Client: The target is a YbaB/EbfC family DNA-binding protein from Cellulomonas. Its sequence is: MLPDMSVYSDPDEVLARVRDDIAAAQRRAVAAGEVRDRIDAIRGRASSPRGDVLVEVDVSGRLTDLELADEALDRGGRELSRLVVELVGRAGAEAGARAVAAMEEAFGADDGASAHLRAEVAQRWGATP

The starting design is a 91-residue minibinder: SIEEIDKKLKKALKVLKALKKIKKKLQKQIKDMSSNGDGLSAFIKALIKMLKKPVKRLKKSEKIVEKIIKKYRKERKKLKKKKKSKKDKKD

Computed backbone of the complex, before any changes:
């Protein structure tokens, strides 16, 4: 909260506080842009124990790559479908954890927004990596 | 003095210019993040929220700086009238 910034306060002191607010905003703009770029580039990956199924998602959980080796097709449709859903969940948790880490690195772990995001990742993907 | 007020006005106008520049940059960042139409992630929404707070603060500061500039312009006008009045009496 700004101190009393009215015209009736010392104008030089008010302008100094406004200059501090400008500098803080400039730093936040740079940090937000850098974090946005990192988040857009983050991918979570998970593979089956045999390595025959690999899943990749972005931080929103959108599937960005799916690799099925020929032997994966031998699992049958039901098992393969269940496995893909499970791997998407694990990949999403990894992407979310990386994104939380990026936010915390840029803005600090004690920020209430970071704690909220950590809880949302846990809720959405069932467990943090 | 008029010279002192002009120095104060220059300083305040420089602050207002810098304030408007960063405010517009933040608003553009928010707009660009909001228009990324693949369904906003919770992380992008959090970034938008984190940028809206300083925009709100800068809008309040802008009003205050504008009031300071208006006050200095009134003082300058009063001092200019006083200086003109003294010149007219000398004639």
């Amino acid at each position: 909260m700004l101190p009393d910034m009215s015209v009736y306060s010392d104008p030089d002191e008010v302008l100094a506080r406004v200059r501090d607010d400008i500098a803080a905003a400039q730093r936040r703009a740079v940090a937000a842009g850098e974090v946005r770029d990192r988040i857009d580039a983050i991918r979570g990956r998970a593979s089956s124990p045999r390595g025959d199924v690999l899943v990749e998602v972005d931080v929103s959980g959108r599937l960005t790559d799916l690799e099925l080796a020929d032997e994966a097709l031998d699992r049958g449709g039901r098992e393969l479908s269940r496995l893909v859903v499970e791997l998407v969940g694990r990949a999403g948790a990894e992407a979310g954890a990386r994104a939380v880490a990026a936010m915390e690195e840029a803005f600090g772990a004690d920020d209430g927004a970071s704690a909220h995001l950590r809880a949302e990742v846990a809720q959405r993907w069932g467990a943090t990596p | 003095s008029i010279e002192e007020i002009d120095k104060k006005l220059k300083k305040a106008l420089k602050v207002l210019k810098a304030l408007k520049k960063i405010k517009k940059k933040l608003q553009k960042q928010i707009k660009d993040m909001s228009s990324n139409g693949d369904g906003l992630s919770a992380f992008i929404k959090a970034l938008i929220k984190m940028l809206k707070k300083p925009v709100k603060r800068l809008k309040k500061s802008e009003k205050i700086v504008e009031k300071i500039i208006k006050k200095y312009r009134k003082e300058r006008k009063k001092l200019k009238k006083k200086k003109k009045s003294k010149k007219d009496k000398k004639d």

Where does it sit?

Consultant: Its two helices lie along a mostly helical site, spanning target P11 to D40 and taking in loop residues V59 and S60 and parts of G96 to R124. Every complex here is a model, so structures and binding outcomes are computed, not measured.

Client: With L51F and K71R in the binder, how does binding compare with the start?

Consultant: It is predicted to be worse. Binder F51 meets target A32 as the leucine does, and R71 only grazes target P11. Binder F43, A46 and L47 each lose contacts, perhaps because the bulky ring unsettles helix 2. The start remains the parent, the design that further changes build on.

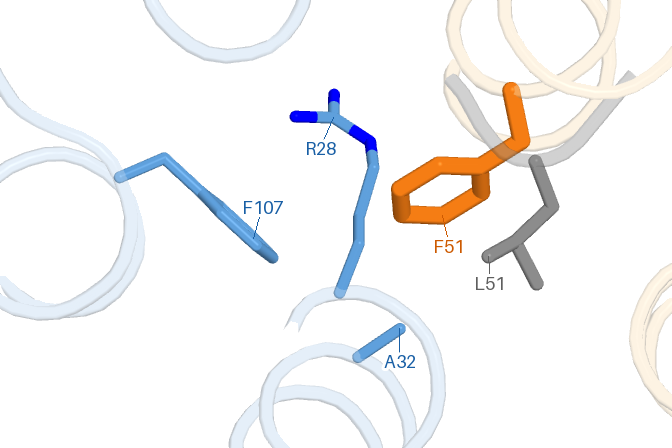
L51F near target R28, A32 and F107, with the old side chain gray, the new orange and target residues blue. In every panel, a dashed line is a polar contact in that particular model; a bond that most other predictions lack is treated as absent in the text.

Client: Judge K25F with L47K: does binding drop?

Consultant: Yes, predicted binding drops sharply. Binder L47 nestles among target A32, V35, R36, M103 and F107, whereas lysine keeps only R36, a like charge. The pose shifts, and binder F25 finds no steady partner.

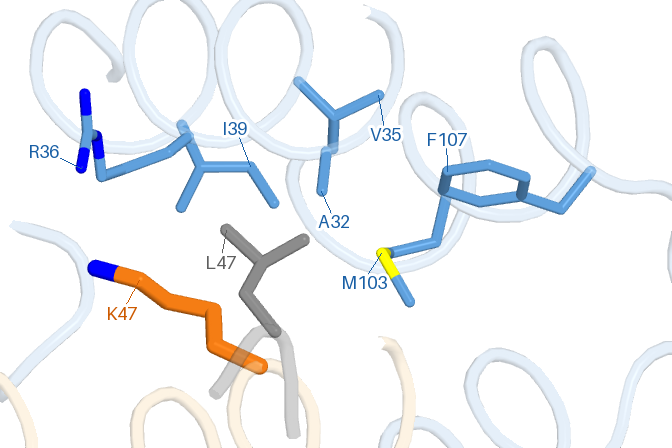
L47K among target A32, V35, R36, M103 and F107.

Client: What does pairing L19F with L47K do to affinity?

Consultant: It greatly reduces predicted affinity. The parent's L19 rests on target I22, but this variant cannot be placed reliably, so its contacts are unknown. The shared L47K suggests that charge suits that greasy patch poorly, although it never appears alone.

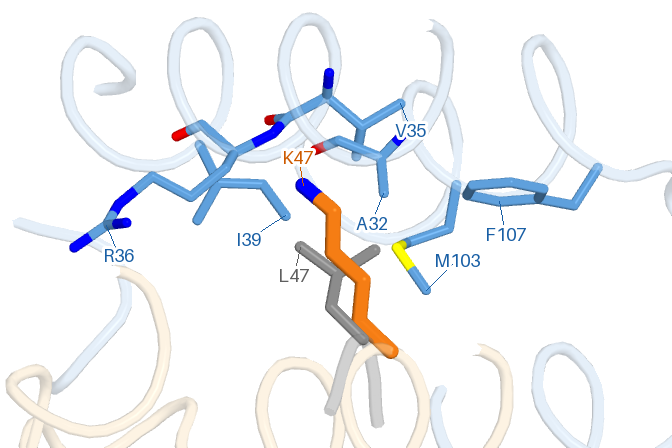
L47K overlaid on the parent's pose, near target V35, R36, M103 and F107.

Client: If the binder carried F43L, I68W and Y72I, would binding strengthen?

Consultant: No, it is expected to weaken. Binder F43 reaches target I39, V59, A99, V100, L117 and V121; the smaller leucine reaches only I39 and M103. Binder W68 loses target V14, and I72 loses target P11. Any of these could contribute.

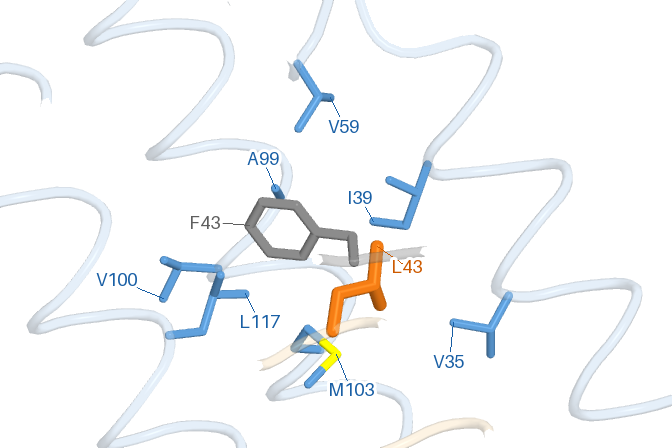
F43L among target I39, V59, A99, V100, M103 and L117.

Client: Does A42M with S61K improve, impair or maintain binding?

Consultant: It likely improves it, by prediction. Binder A42 only brushes target L117 and E120, while the longer methionine lies against both and R124. Binder K61 keeps the serine's contact with target V18 and adds a salt bridge to D21. Either could help, and both enter the parent.

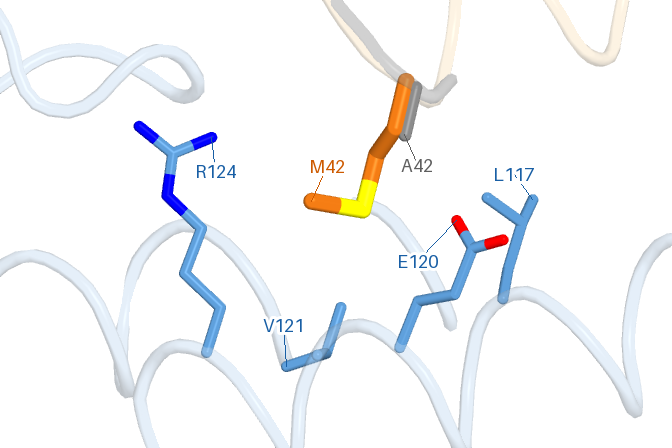
A42M beside target L117, E120, V121 and R124.

Client: Would Q29Y with F43I be worth keeping?

Consultant: No, modelled binding declines steeply. Binder Y29 loses the glutamine's hydrogen bond to the backbone of target A29. Binder I43 retains target I39, V59 and L117 but loses G96, A99, V100 and V121, probably underfilling the pocket.

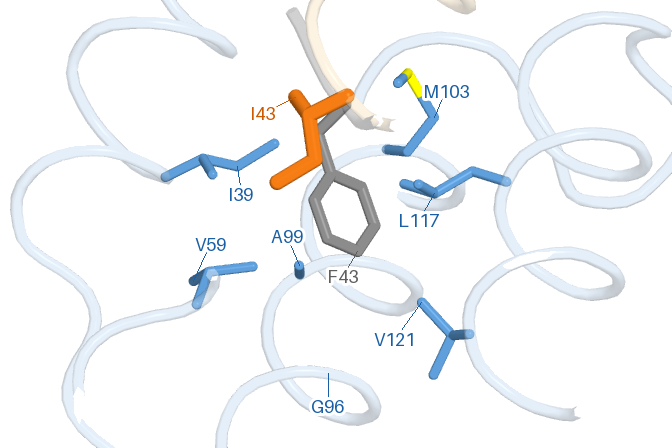
F43I among target I39, V59, G96, A99, L117 and V121.

Client: After M33F and G39D, how does the binder compare with the parent?

Consultant: It is predicted to bind comparably. Binder F33 covers target A32 and R36 just as methionine does, and loop position 39 gives up only a faint touch on target S60. The parent stays.

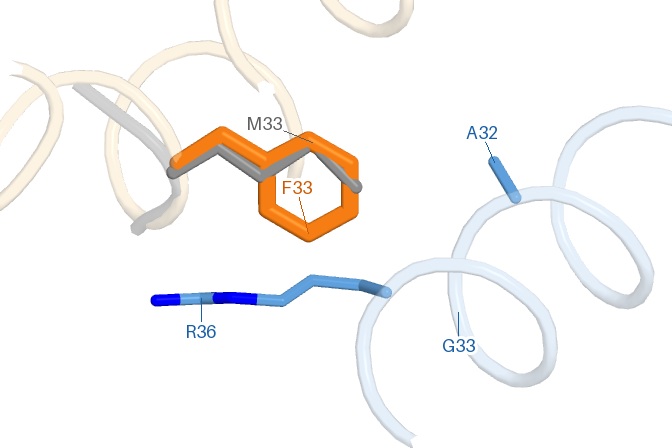
M33F beside target A32, G33 and R36.

Client: Judge A18E, A46E and P54I together: does binding drop?

Consultant: No, predicted binding climbs. Binder E46 adds target A113 to L117, I54 adds target A25 to R28, and position 18 still only skims target I22. Replacing proline may also steady helix 2, though no single change can be credited. Binder R57 loses its salt bridge to target D21, yet all three changes join the parent.

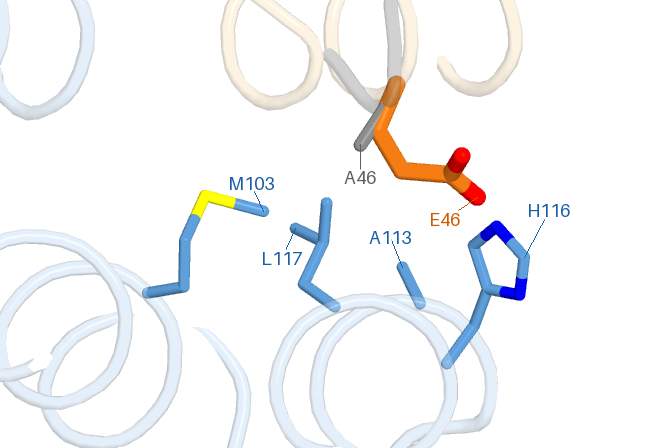
A46E near target M103, A113, H116 and L117.

Client: What do E18Q, L26Q and K61N do to affinity?

Consultant: They leave computed affinity about the same. Binder Q18 settles against target I22, position 26 keeps target A29, and N61 trades the salt bridge with target D21 for a hydrogen bond. None is adopted.

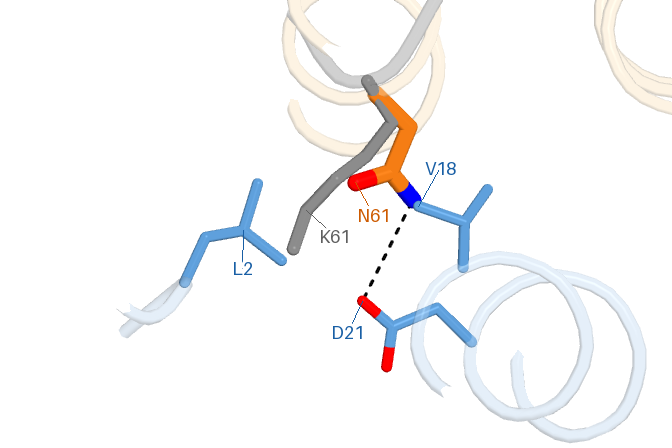
K61N near target L2, V18 and D21.

Client: Would M33W with K61R strengthen binding?

Consultant: No, it is expected to stay about level. Binder W33 adds target G33, and R61 adds target M5 while still pairing with D21. Losses elsewhere, including binder Q29's hydrogen bond, may offset those gains.

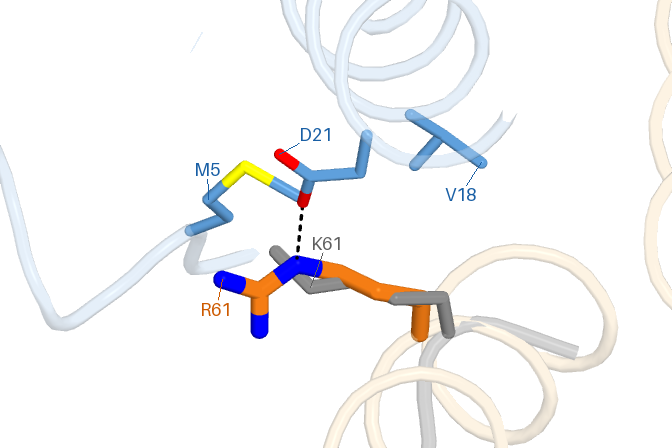
K61R near target M5, V18 and D21.

Client: What is your estimate for I22L, E46T and K67D?

Consultant: They likely maintain predicted binding. Binder L22 keeps target A25 and Q26 and adds target I22. Binder T46 exchanges target A113 for M103, and position 67 makes no steady contact either way.

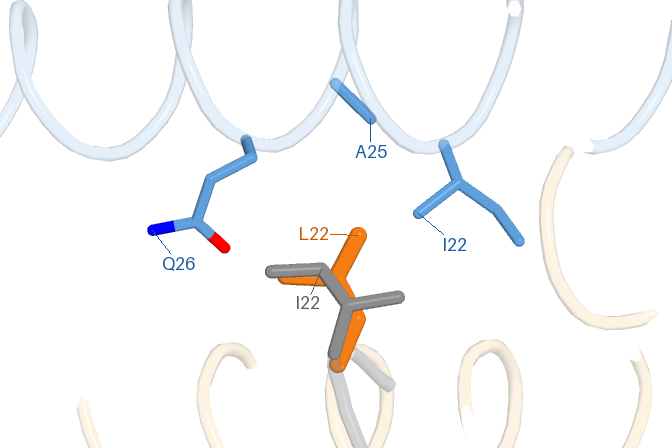
Binder I22L against target I22, A25 and Q26.

Client: Would D32G, V65K and K71N be worth adopting?

Consultant: No, computed binding falls a long way. Binder V65 sits against target L15 and V18, while lysine merely grazes V14 and V18, plausibly because its charge suits this nonpolar stretch poorly. Binder positions 32 and 71 have little contact to lose, though glycine could loosen helix 1.

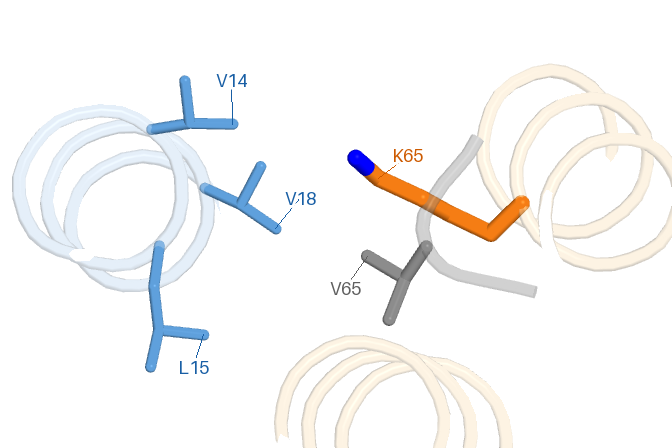
V65K beside target V14, L15 and V18.

Client: How does the variant with L19V and K61R compare?

Consultant: Its modelled binding is similar to the parent's. The shorter binder V19 keeps target I22 but loses V18, while R61 again reaches target M5 and preserves the salt bridge.

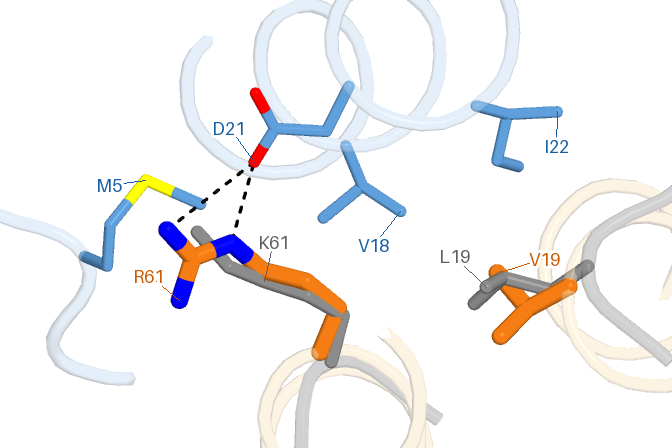
K61R and L19V near target M5, V18, D21 and I22.

Client: With K11V, M33F and K61R, does binding drop?

Consultant: No, it holds steady in the prediction. Binder position 11 stays peripheral, and F33 keeps target A32 and R36. Binder R61 and I64 gain target M5, with no evident benefit.

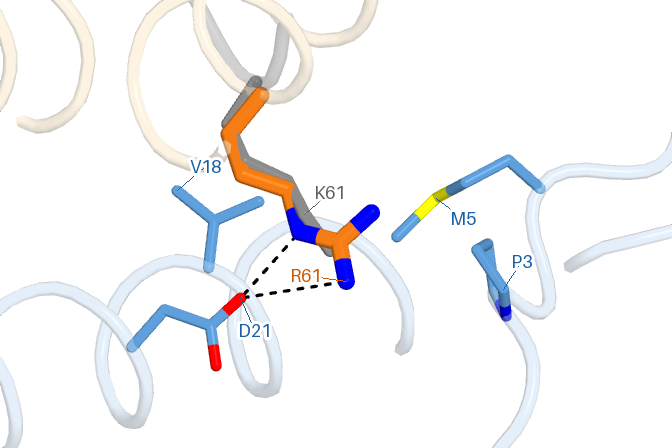
K61R near target P3, M5, V18 and D21.

Client: What happens to affinity with E18Q, D32E and V65Y?

Consultant: Predicted affinity falls. Binder positions 18 and 32 hardly engage the target before or after. Binder Y65 keeps target L15 and V18, but nearby I68 loses target P11, V14 and L15, suggesting that the large ring props this end away.

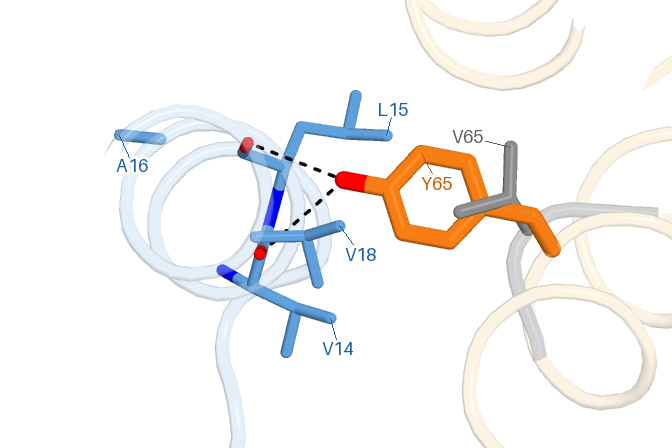
V65Y beside target V14, L15, A16 and V18.

Client: If the binder carried I22M and M33W, would it bind more strongly?

Consultant: No, expected binding is much the same. Binder M22 swaps target A25 for I22, and W33 adds target G33. Meanwhile, target A29 loses its contact with binder L26 and its hydrogen bond from Q29.

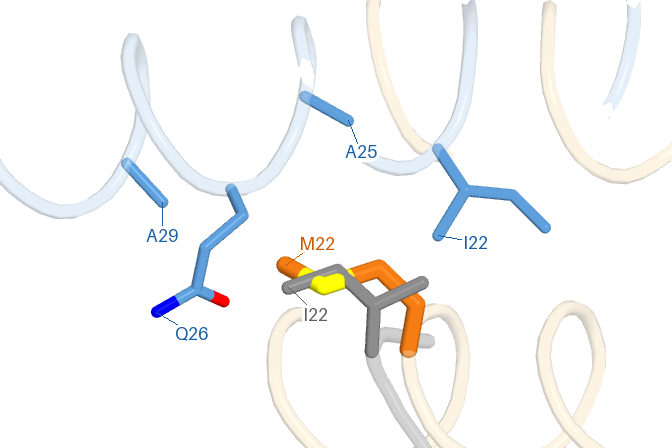
Binder I22M near target I22, A25, Q26 and A29.

Client: Do I22E, F43L and E46V improve, impair or maintain binding?

Consultant: They likely impair it, going by the model. Binder L43 gains target V35 and M103 but loses V59, G96, A99, V100 and V121. That may outweigh binder E22's new hydrogen bond to target Q26 and V46's added contact with target H116.

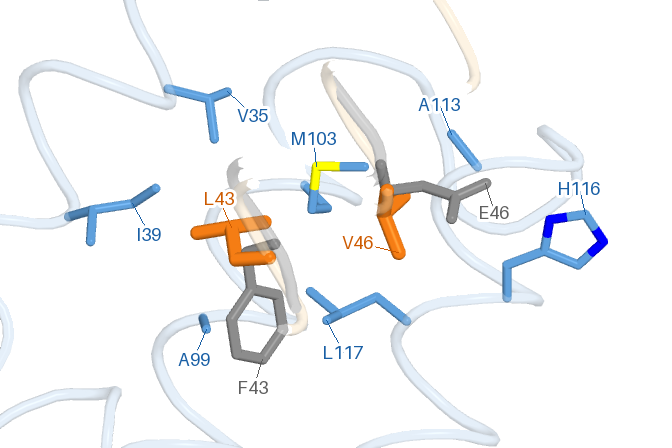
F43L and E46V near target V35, I39, M103, A113, H116 and L117.

Client: Which design is best overall?

Consultant: The parent carrying A18E, A42M, A46E, P54I and S61K. It has a confidently modelled interface and is predicted to bind far better than the start: SIEEIDKKLKKALKVLKELKKIKKKLQKQIKDMSSNGDGLSMFIKELIKMLKKIVKRLKKKEKIVEKIIKKYRKERKKLKKKKKSKKDKKD

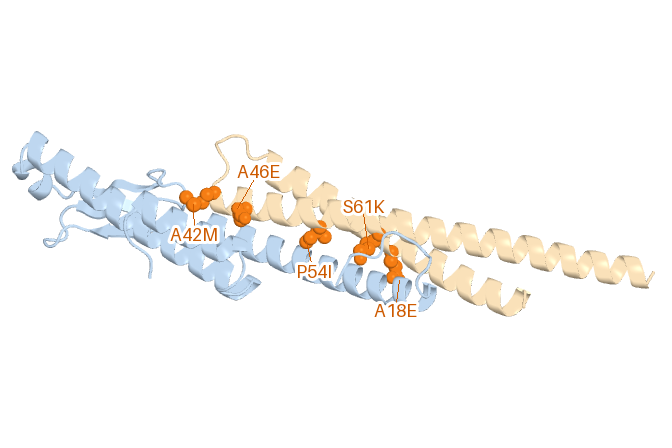
The final complex, with the target pale blue, the binder pale orange and side chains that differ from the start as orange spheres.

Client: What does this target want from a binder?

Consultant: The predictions favor a nonpolar face on helix 2, although grouped changes make each position's role an inference. Binder F43 supplies an aromatic ring for the pocket around target I39, V59 and V100. Binder L47 covers target V35, M103 and F107, and compact V65, alongside I68, fits the stretch around target L15.

Around that core, they favor methionine at binder position 42, isoleucine at 54 and a side chain at 61 that can form a salt bridge or hydrogen bond with target D21. Binder positions 18, 22, 33 and 46 accept some variety. Variants to avoid are those with smaller aliphatic residues at binder position 43, lysine at 47 or 65, or bulky rings at 51 or 65.